Engineer: This site on a DUF3916 domain-containing protein from Hyphomicrobiales mixes exposed aromatics and prolines with charged side chains, so a minibinder must cover greasy patches while satisfying their polar neighbours.

The target is: MTTPVPRLALGKTRPVRNAGKHLKAVDNWAAGFAGFFPPPGDQYRPCDHWHPPVDQRLVDPPSARPDNQRRVLQAMIHAAAHLAAARPVNRAREKIYILTRWPNLFMAEVGVFLDPAYGKRFERRAHRYQTWTPLDRRHRSIVRDLDLVLPEGWTERGYHERQEDPDDEEPGGGRIFESEVWMIGEPIARR

The starting binder, 65 residues long, is: MSLSDYSPREALLIIKSTLKSEIDHYDFFLDPDDPDLENSPSFKRDREQMVQRNEAFKEALEAVS

Predicted structure:
């Protein structure tokens, strides 16, 4: 049985019908991570991140409501906690995270990274067309704003992201995308 | 920043940029020429989901373009 894949509801502003059914599907998706890691003999490393099966209208502007955003993010936290609990001892260096580009949860992800230095790269420039700067003048917190419950020791980090559209050829500079990137997950070792 | 701080157009542009990145990721990850992947039950399980998701993302990118 295949997991439902989310659909972008382009241009639509009407509330999603049967929101409870959609939210239940996200909860079921999250519960599916409880035995996720492959056995030790399997050489495949799973896809390094996953997206919840969410309808864009539930969680993104203009039709999103905070209660639905909270419900989806809390389910993603449960999914990440399941991954962390199921992680075998020989993968103890793999850290579990949730990443979102606020205000869009349609493309939010639960992910795994293998190296503390890789986590530091998320805190710095990601690539040539993206820059991340820590939110240093004003702390914002989607954990606080949405009243999310985190596992013990988990952290939240926020960044301002400025991204240039490489396909934008308009005179006077390319189109700029600005968002807040929020990373929630297991603490990253500083050593 | 609250939801009311973003217009629908701004939200779609952020999604457009993210979709391009994700499609590139899945196109790379779905490379069928890796011999180690041909015999992995975990890859076979994940590949079906990745294909379906990548197709949905390509449809969404076309819709916002």
């Amino acid at each position: 049985m295949t997991t439902p894949v989310p659909r972008l509801a382009l241009g639509k502003t009407r509330p999603v019908r049967n929101a409870g059914k959609h939210l239940k599907a996200v909860d079921n998706w999250a519960a599916g991570f409880a035995g996720f890691f492959p056995p030790p003999g399997d050489q495949y490393r799973p896809c390094d991140h996953w997206h919840p099966p969410v309808d864009q209208r539930l969680v993104d502007p203009p039709s999103a409501r905070p209660d639905n955003q909270r419900r989806v993010l809390q389910a993603m936290i449960h999914a990440a906690a399941h991954l962390a609990a199921a992680r075998p001892v020989n993968r103890a260096r793999e850290k579990i995270y949730i990443l979102t580009r606020w205000p869009n949860l349609f493309m939010a992800e639960v992910g795994v990274f293998l190296d503390p230095a890789y986590g530091k790269r998320f805190e710095r420039r990601a690539h040539r067309y993206q820059t991340w700067t820590p939110l240093d003048r004003r702390h914002r917190s989607i954990v606080r704003d949405l009243d999310l419950v985190l596992p013990e020791g988990w952290t939240e980090r926020g960044y301002h992201e400025r991204q240039e559209d490489p396909d934008d050829e308009e005179p006077g500079g390319g189109r700029i995308f600005e968002s807040e990137v929020w990373m929630i997950g297991e603490p990253i070792a500083r050593r | 920043m609250s939801l009311s701080d973003y217009s629908p157009r701004e939200a779609l542009l952020i999604i457009k940029s993210t979709l391009k990145s994700e499609i590139d990721h899945y196109d790379f990850f779905l490379d069928p020429d890796d011999p180690d992947l041909e015999n992995s039950p975990s890859f076979k399980r994940d590949r079906e989901q990745m294909v379906q998701r990548n197709e949905a993302f390509k449809e969404a990118l076309e819709a916002v373009s």

Analyst: Every structure and outcome here comes from computing and comparing predicted interfaces, with nothing measured.

Engineer: What do the binder mutations Ala11→Phe, Phe43→Tyr and Ala63→Gln do?

Analyst: Together they underperform the start badly in silico. Ala11 in helix 1 sits against target Pro61, its backbone hydrogen-bonded to target Asn104, while the other two make little contact. Phenylalanine may crowd that spot, but the model cannot place this binder reliably.

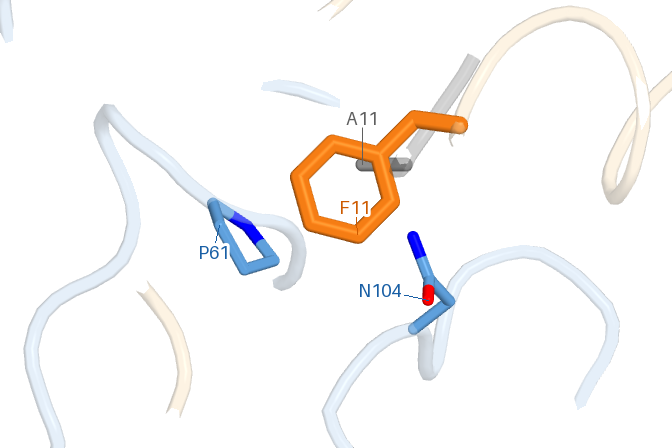
Ala11→Phe beside target Pro61 and Asn104, with the old side chain gray, the new one orange and target residues blue. Dashes in these pictures mark polar contacts in a single prediction; the text goes by what most predictions agree on, which may be fewer bonds.

Engineer: And Phe29→Leu alone?

Analyst: It outperforms the start in silico and becomes the working design. The helix 1 phenylalanine rests on target Tyr44 and Pro46, whereas leucine only grazes Tyr44. Binder Ile14 picks up target Arg101, but helix 3 loses contacts near the target's N-terminus. These changes do not clearly explain the gain.

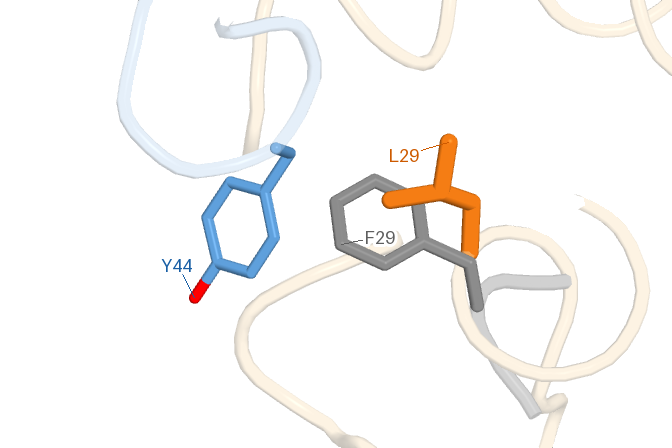
Phe29→Leu near target Tyr44, with the old binder laid onto the new pose.

Engineer: What about adding Leu37→Trp, Arg45→Glu and Asp46→Met?

Analyst: That underperforms heavily in silico, with no dependable pose. In the working design, Leu37 meets target Tyr44, binder Arg45 hydrogen-bonds to the backbone of target Pro40, and Asp46 pairs with the target's own Arg45. Disrupting those polar links on helix 3 may contribute.

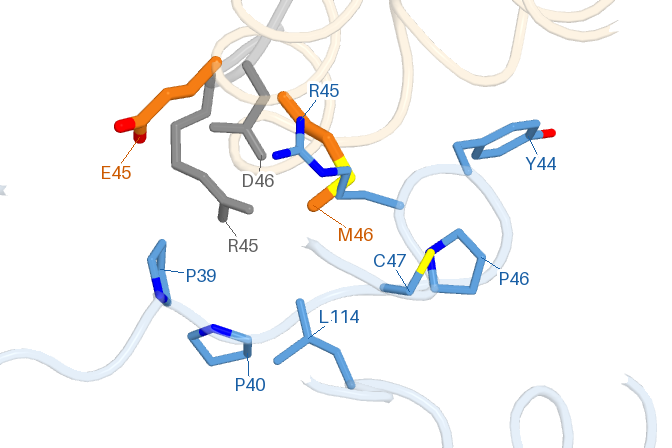
Asp46→Met and Arg45→Glu on the earlier pose, near target Pro39, Pro40 and Arg45.

Engineer: How does Ala63→Tyr fare?

Analyst: It underperforms by a wide margin in silico. Ala63, late in helix 3, just brushes target Leu10, and tyrosine leaves the pose uncertain. Glutamine here also belongs to a losing design, so room may be limited.

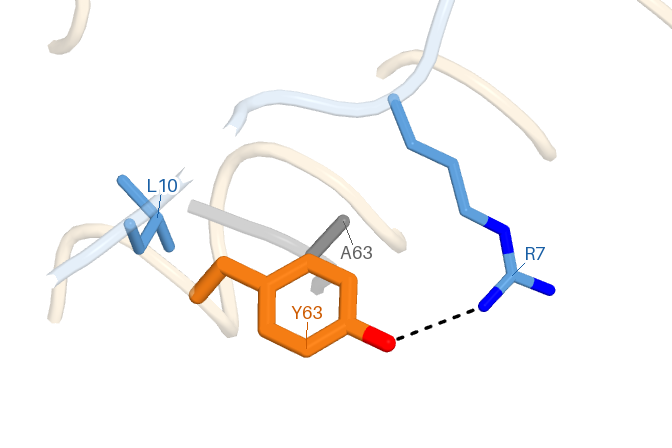
Ala63→Tyr beside target Arg7 and Leu10.

Engineer: And Leu29→Phe with Leu37→Asp and Arg45→Ala?

Analyst: In silico, this greatly underperforms the working design and has no settled placement. It undoes the earlier gain and removes side chains lying against target Tyr44 and Pro39; their shares of the loss cannot be separated.

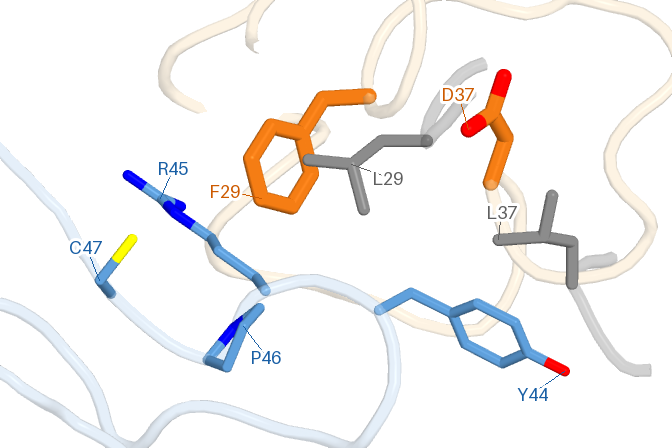
Leu29→Phe and Leu37→Asp near target Tyr44 and Pro46.

Engineer: What comes of Ile14→Arg, Ile15→Pro and Glu59→His?

Analyst: The design underperforms in silico, and its pose is unreliable. Ile14 normally touches target Arg101 and Ser179, Ile15 touches target Gln56 and Phe106, and Glu59 has no steady partner. Repulsion between arginines, or proline disrupting helix 1, could be responsible.

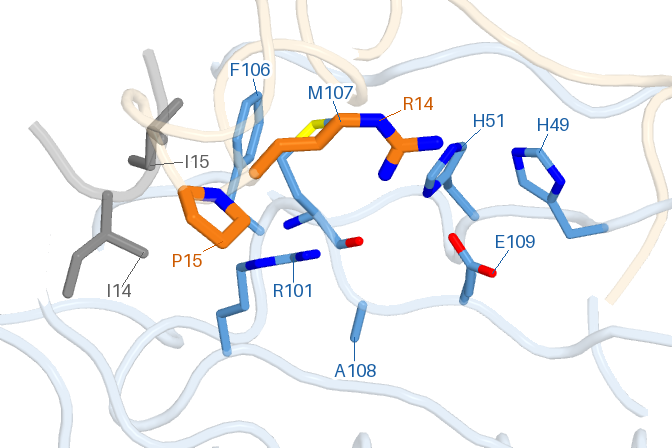
Ile14→Arg and Ile15→Pro on the earlier pose, near target Arg101 and Phe106.

Engineer: And Ile14→Phe, Ser40→Asn and Arg53→Glu?

Analyst: They underperform severely in silico, leaving no trustworthy complex. Besides enlarging position 14, they replace a loop serine hydrogen-bonded to target Asp42 and an arginine paired with target Asp48. Glutamate might repel Asp48, though no mutation is isolated.

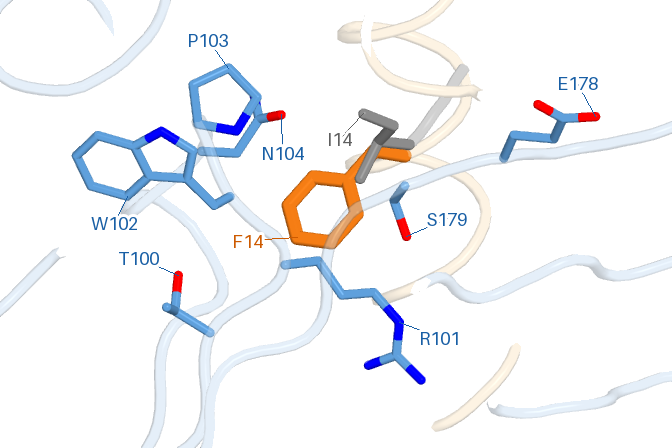
Ile14→Phe on the earlier pose, near target Arg101 and Ser179.

Engineer: What does Glu59→Lys do?

Analyst: It underperforms in silico. Neither residue holds a steady target contact from helix 3, so the effect looks indirect. Among other shifts, binder Pro8 leaves target Pro62 and binder Asp46 approaches the like-charged target Asp48.

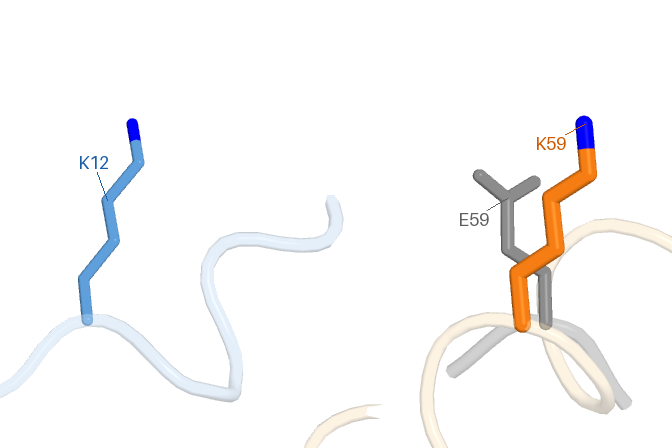
Glu59→Lys with target Lys12.

Engineer: How about Leu13→Lys, Ile15→Leu and Leu37→Lys?

Analyst: This outperforms the working design by a wide margin in silico, and all three carry forward alongside Leu29. Lys13 keeps target Phe177 and Lys37 keeps target Tyr44, plausibly because lysine's hydrocarbon stem can cover a ring while its charge stays in water. Leu15 retains target Phe106 but not Gln56. Elsewhere, binder Tyr6, Leu29 and Ser42 gain target Trp102, Pro46 and Gly41 respectively, while Ala11 loses its hydrogen bond. The credit belongs to the set.

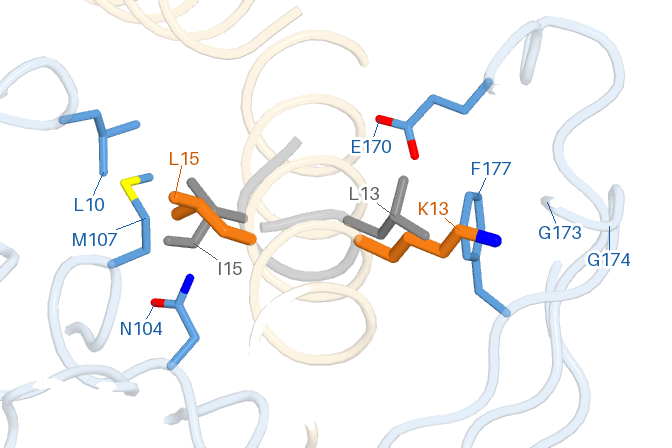
Ile15→Leu and Leu13→Lys near target Met107 and Phe177.

Engineer: From there, what about Tyr6→Ile, Glu22→Phe and Phe43→Trp?

Analyst: The combination underperforms sharply in silico, with its placement unresolved. Phe43 hardly engages the target, but Tyr6 covers target Trp102 and Pro103, and Glu22 in helix 1 hydrogen-bonds to target His49 and His51. Phenylalanine cannot make those bonds, which may matter.

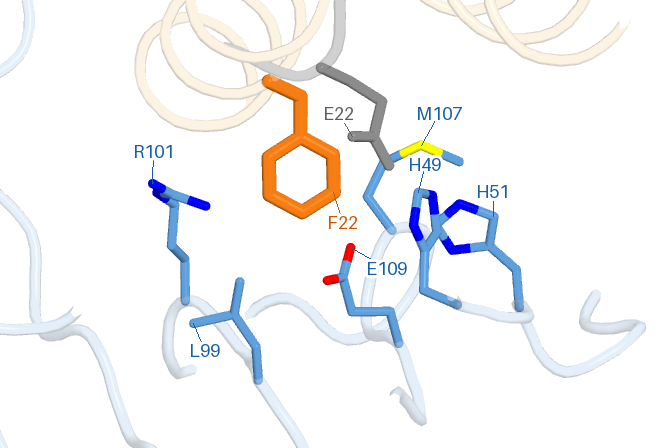
Glu22→Phe among target His49, His51 and Met107.

Engineer: And His25→Arg, Arg45→Gly and Ala60→Ser?

Analyst: In silico they underperform greatly. Where histidine makes only glancing contact, Arg25 bonds to target His49 and Glu109, and Ser60 keeps target Leu8. However, binder Glu22 loses its bond to His49, and Gly45 gives up target Pro39 and Pro40. Such losses, or glycine loosening helix 3, may outweigh the new salt bridge.

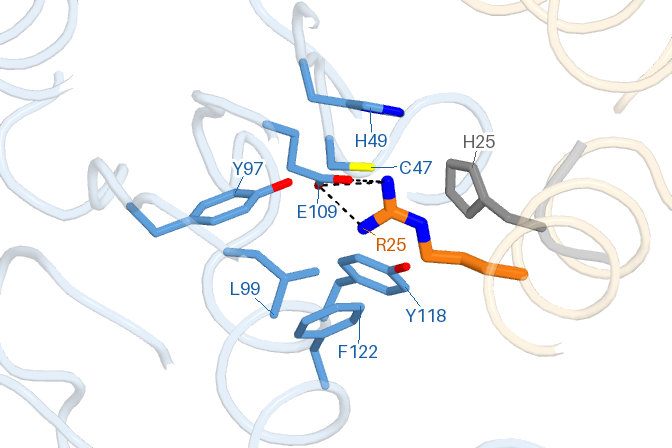
His25→Arg near target His49, Glu109 and Phe122.

Engineer: What happens with Leu3→Gln, Glu22→Tyr and Arg53→Ile?

Analyst: They underperform badly in silico, and no convincing pose emerges. Leu3, in the binder's opening loop, normally nestles among target Pro61, Ala64 and Pro66. Losing that leucine, Glu22's hydrogen bonds or Arg53's salt bridge could each hurt.

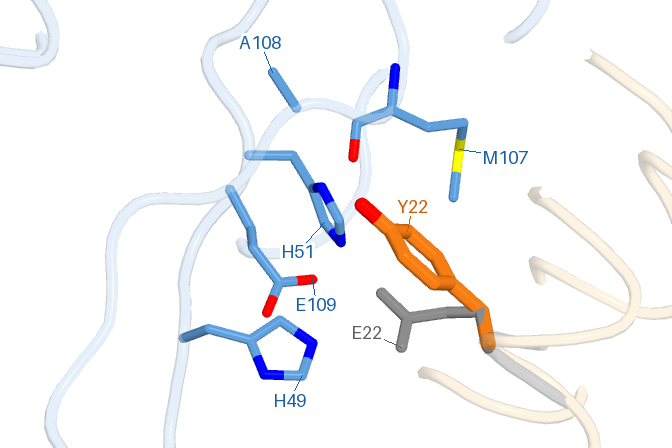
Glu22→Tyr on the earlier pose, near target His49 and His51.

Engineer: And Arg9→Gln, Leu19→Phe and Lys20→Phe?

Analyst: This helix 1 design underperforms heavily in silico. Position 9 has no steady partner either way, and Phe19 keeps target Met107 while adding Leu8. Phe20 forfeits the salt bridge to target Asp165 and finds no replacement, a plausible cost.

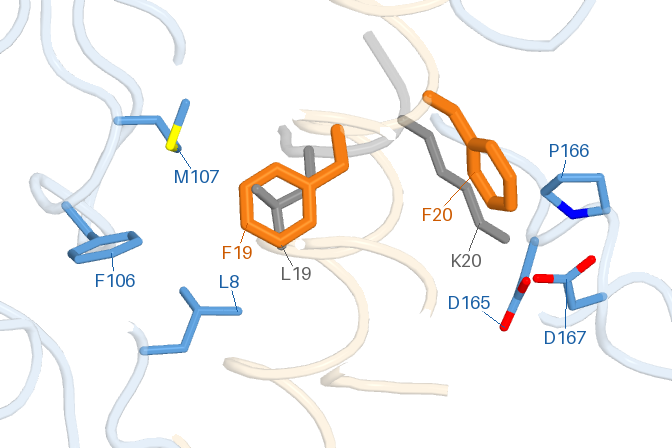
Lys20→Phe and Leu19→Phe near target Leu8, Met107 and Asp165.

Engineer: What of Leu3→Ser, Asp36→Asn and Asp46→Trp?

Analyst: They underperform by a large margin in silico, and the binder shifts. Ser3 hydrogen-bonds to target Gln69 but covers less of leucine's patch. Asn36 in helix 2 loses target Tyr44, and Trp46 lies against target Phe36 and Arg45 without aspartate's salt bridge. The new contacts apparently fail to compensate.

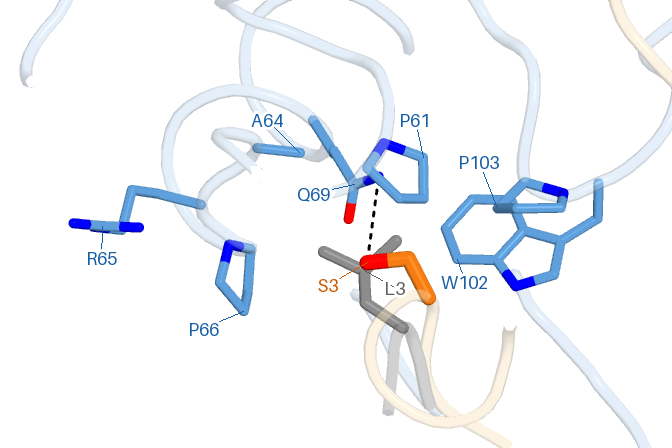
Leu3→Ser near target Pro61, Gln69 and Trp102.

Engineer: And Asp34→Ser alone?

Analyst: It underperforms severely in silico. The loop aspartate only skims target Tyr44, and serine has no steady partner, yet binder Leu29, Ser42 and Gln49 all lose contacts. Aspartate may shape the loop that positions them.

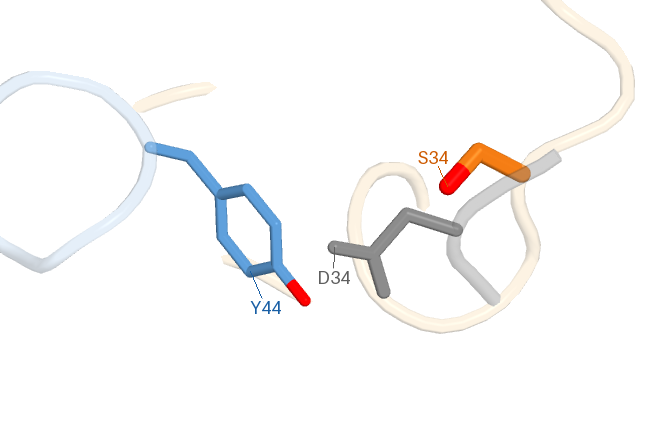
Asp34→Ser beside target Tyr44.

Engineer: What about Leu3→His, Asp34→Asn and Arg45→Glu?

Analyst: In silico, this underperforms greatly, without a reliable pose. It alters the leucine on target Pro61, that loop aspartate and the arginine reaching target Pro40, so any could contribute.

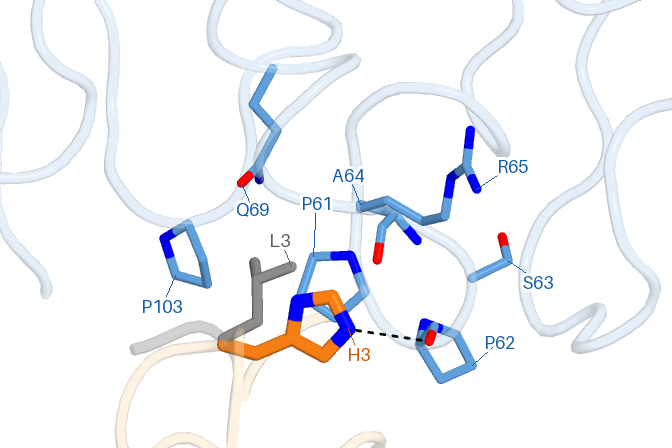
Leu3→His near target Pro61, Ala64 and Gln69.

Engineer: Which design is best overall?

Analyst: The one carrying Leu13→Lys, Ile15→Leu, Phe29→Leu and Leu37→Lys. It far outperforms the start in silico, with a confidently predicted interface.

Its sequence is: MSLSDYSPREALKILKSTLKSEIDHYDFLLDPDDPDKENSPSFKRDREQMVQRNEAFKEALEAVS

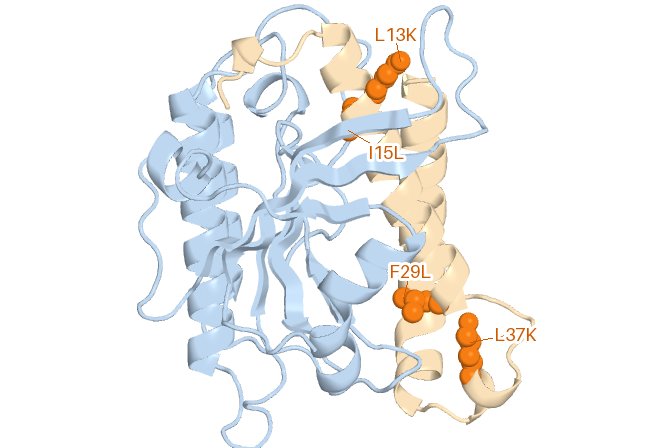
The final complex, with the target pale blue, the binder pale orange and side chains differing from the start as orange spheres.

Engineer: What does this target want from a binder?

Analyst: The predictions favor nonpolar coverage by binder Leu3 and Tyr6 around target Pro61 and Trp102, Ile14 and Leu15 against target Arg101 and Phe106, and Leu19 and Phe57 on target Met107. Long side chains at binder positions 13 and 37 cover aromatic rings, with lysine accepted, and leucine is preferred to phenylalanine at 29.

Around these, they favor matched polar partners: binder Lys20 with target Asp165, Glu22 with target His49 and His51, Ser40 and Ser42 with target Asp42, Arg45 with the backbone of target Pro40, Asp46 with target Arg45, and Arg53 with target Asp48.

Single mutations argue against tyrosine at binder position 63, lysine at 59 and serine at 34, although those positions have little direct contact. Less certainly, since the mutations come in groups, the predictions disfavor polar replacements for Leu3, proline or glycine within helices, and aromatics in place of paired charges.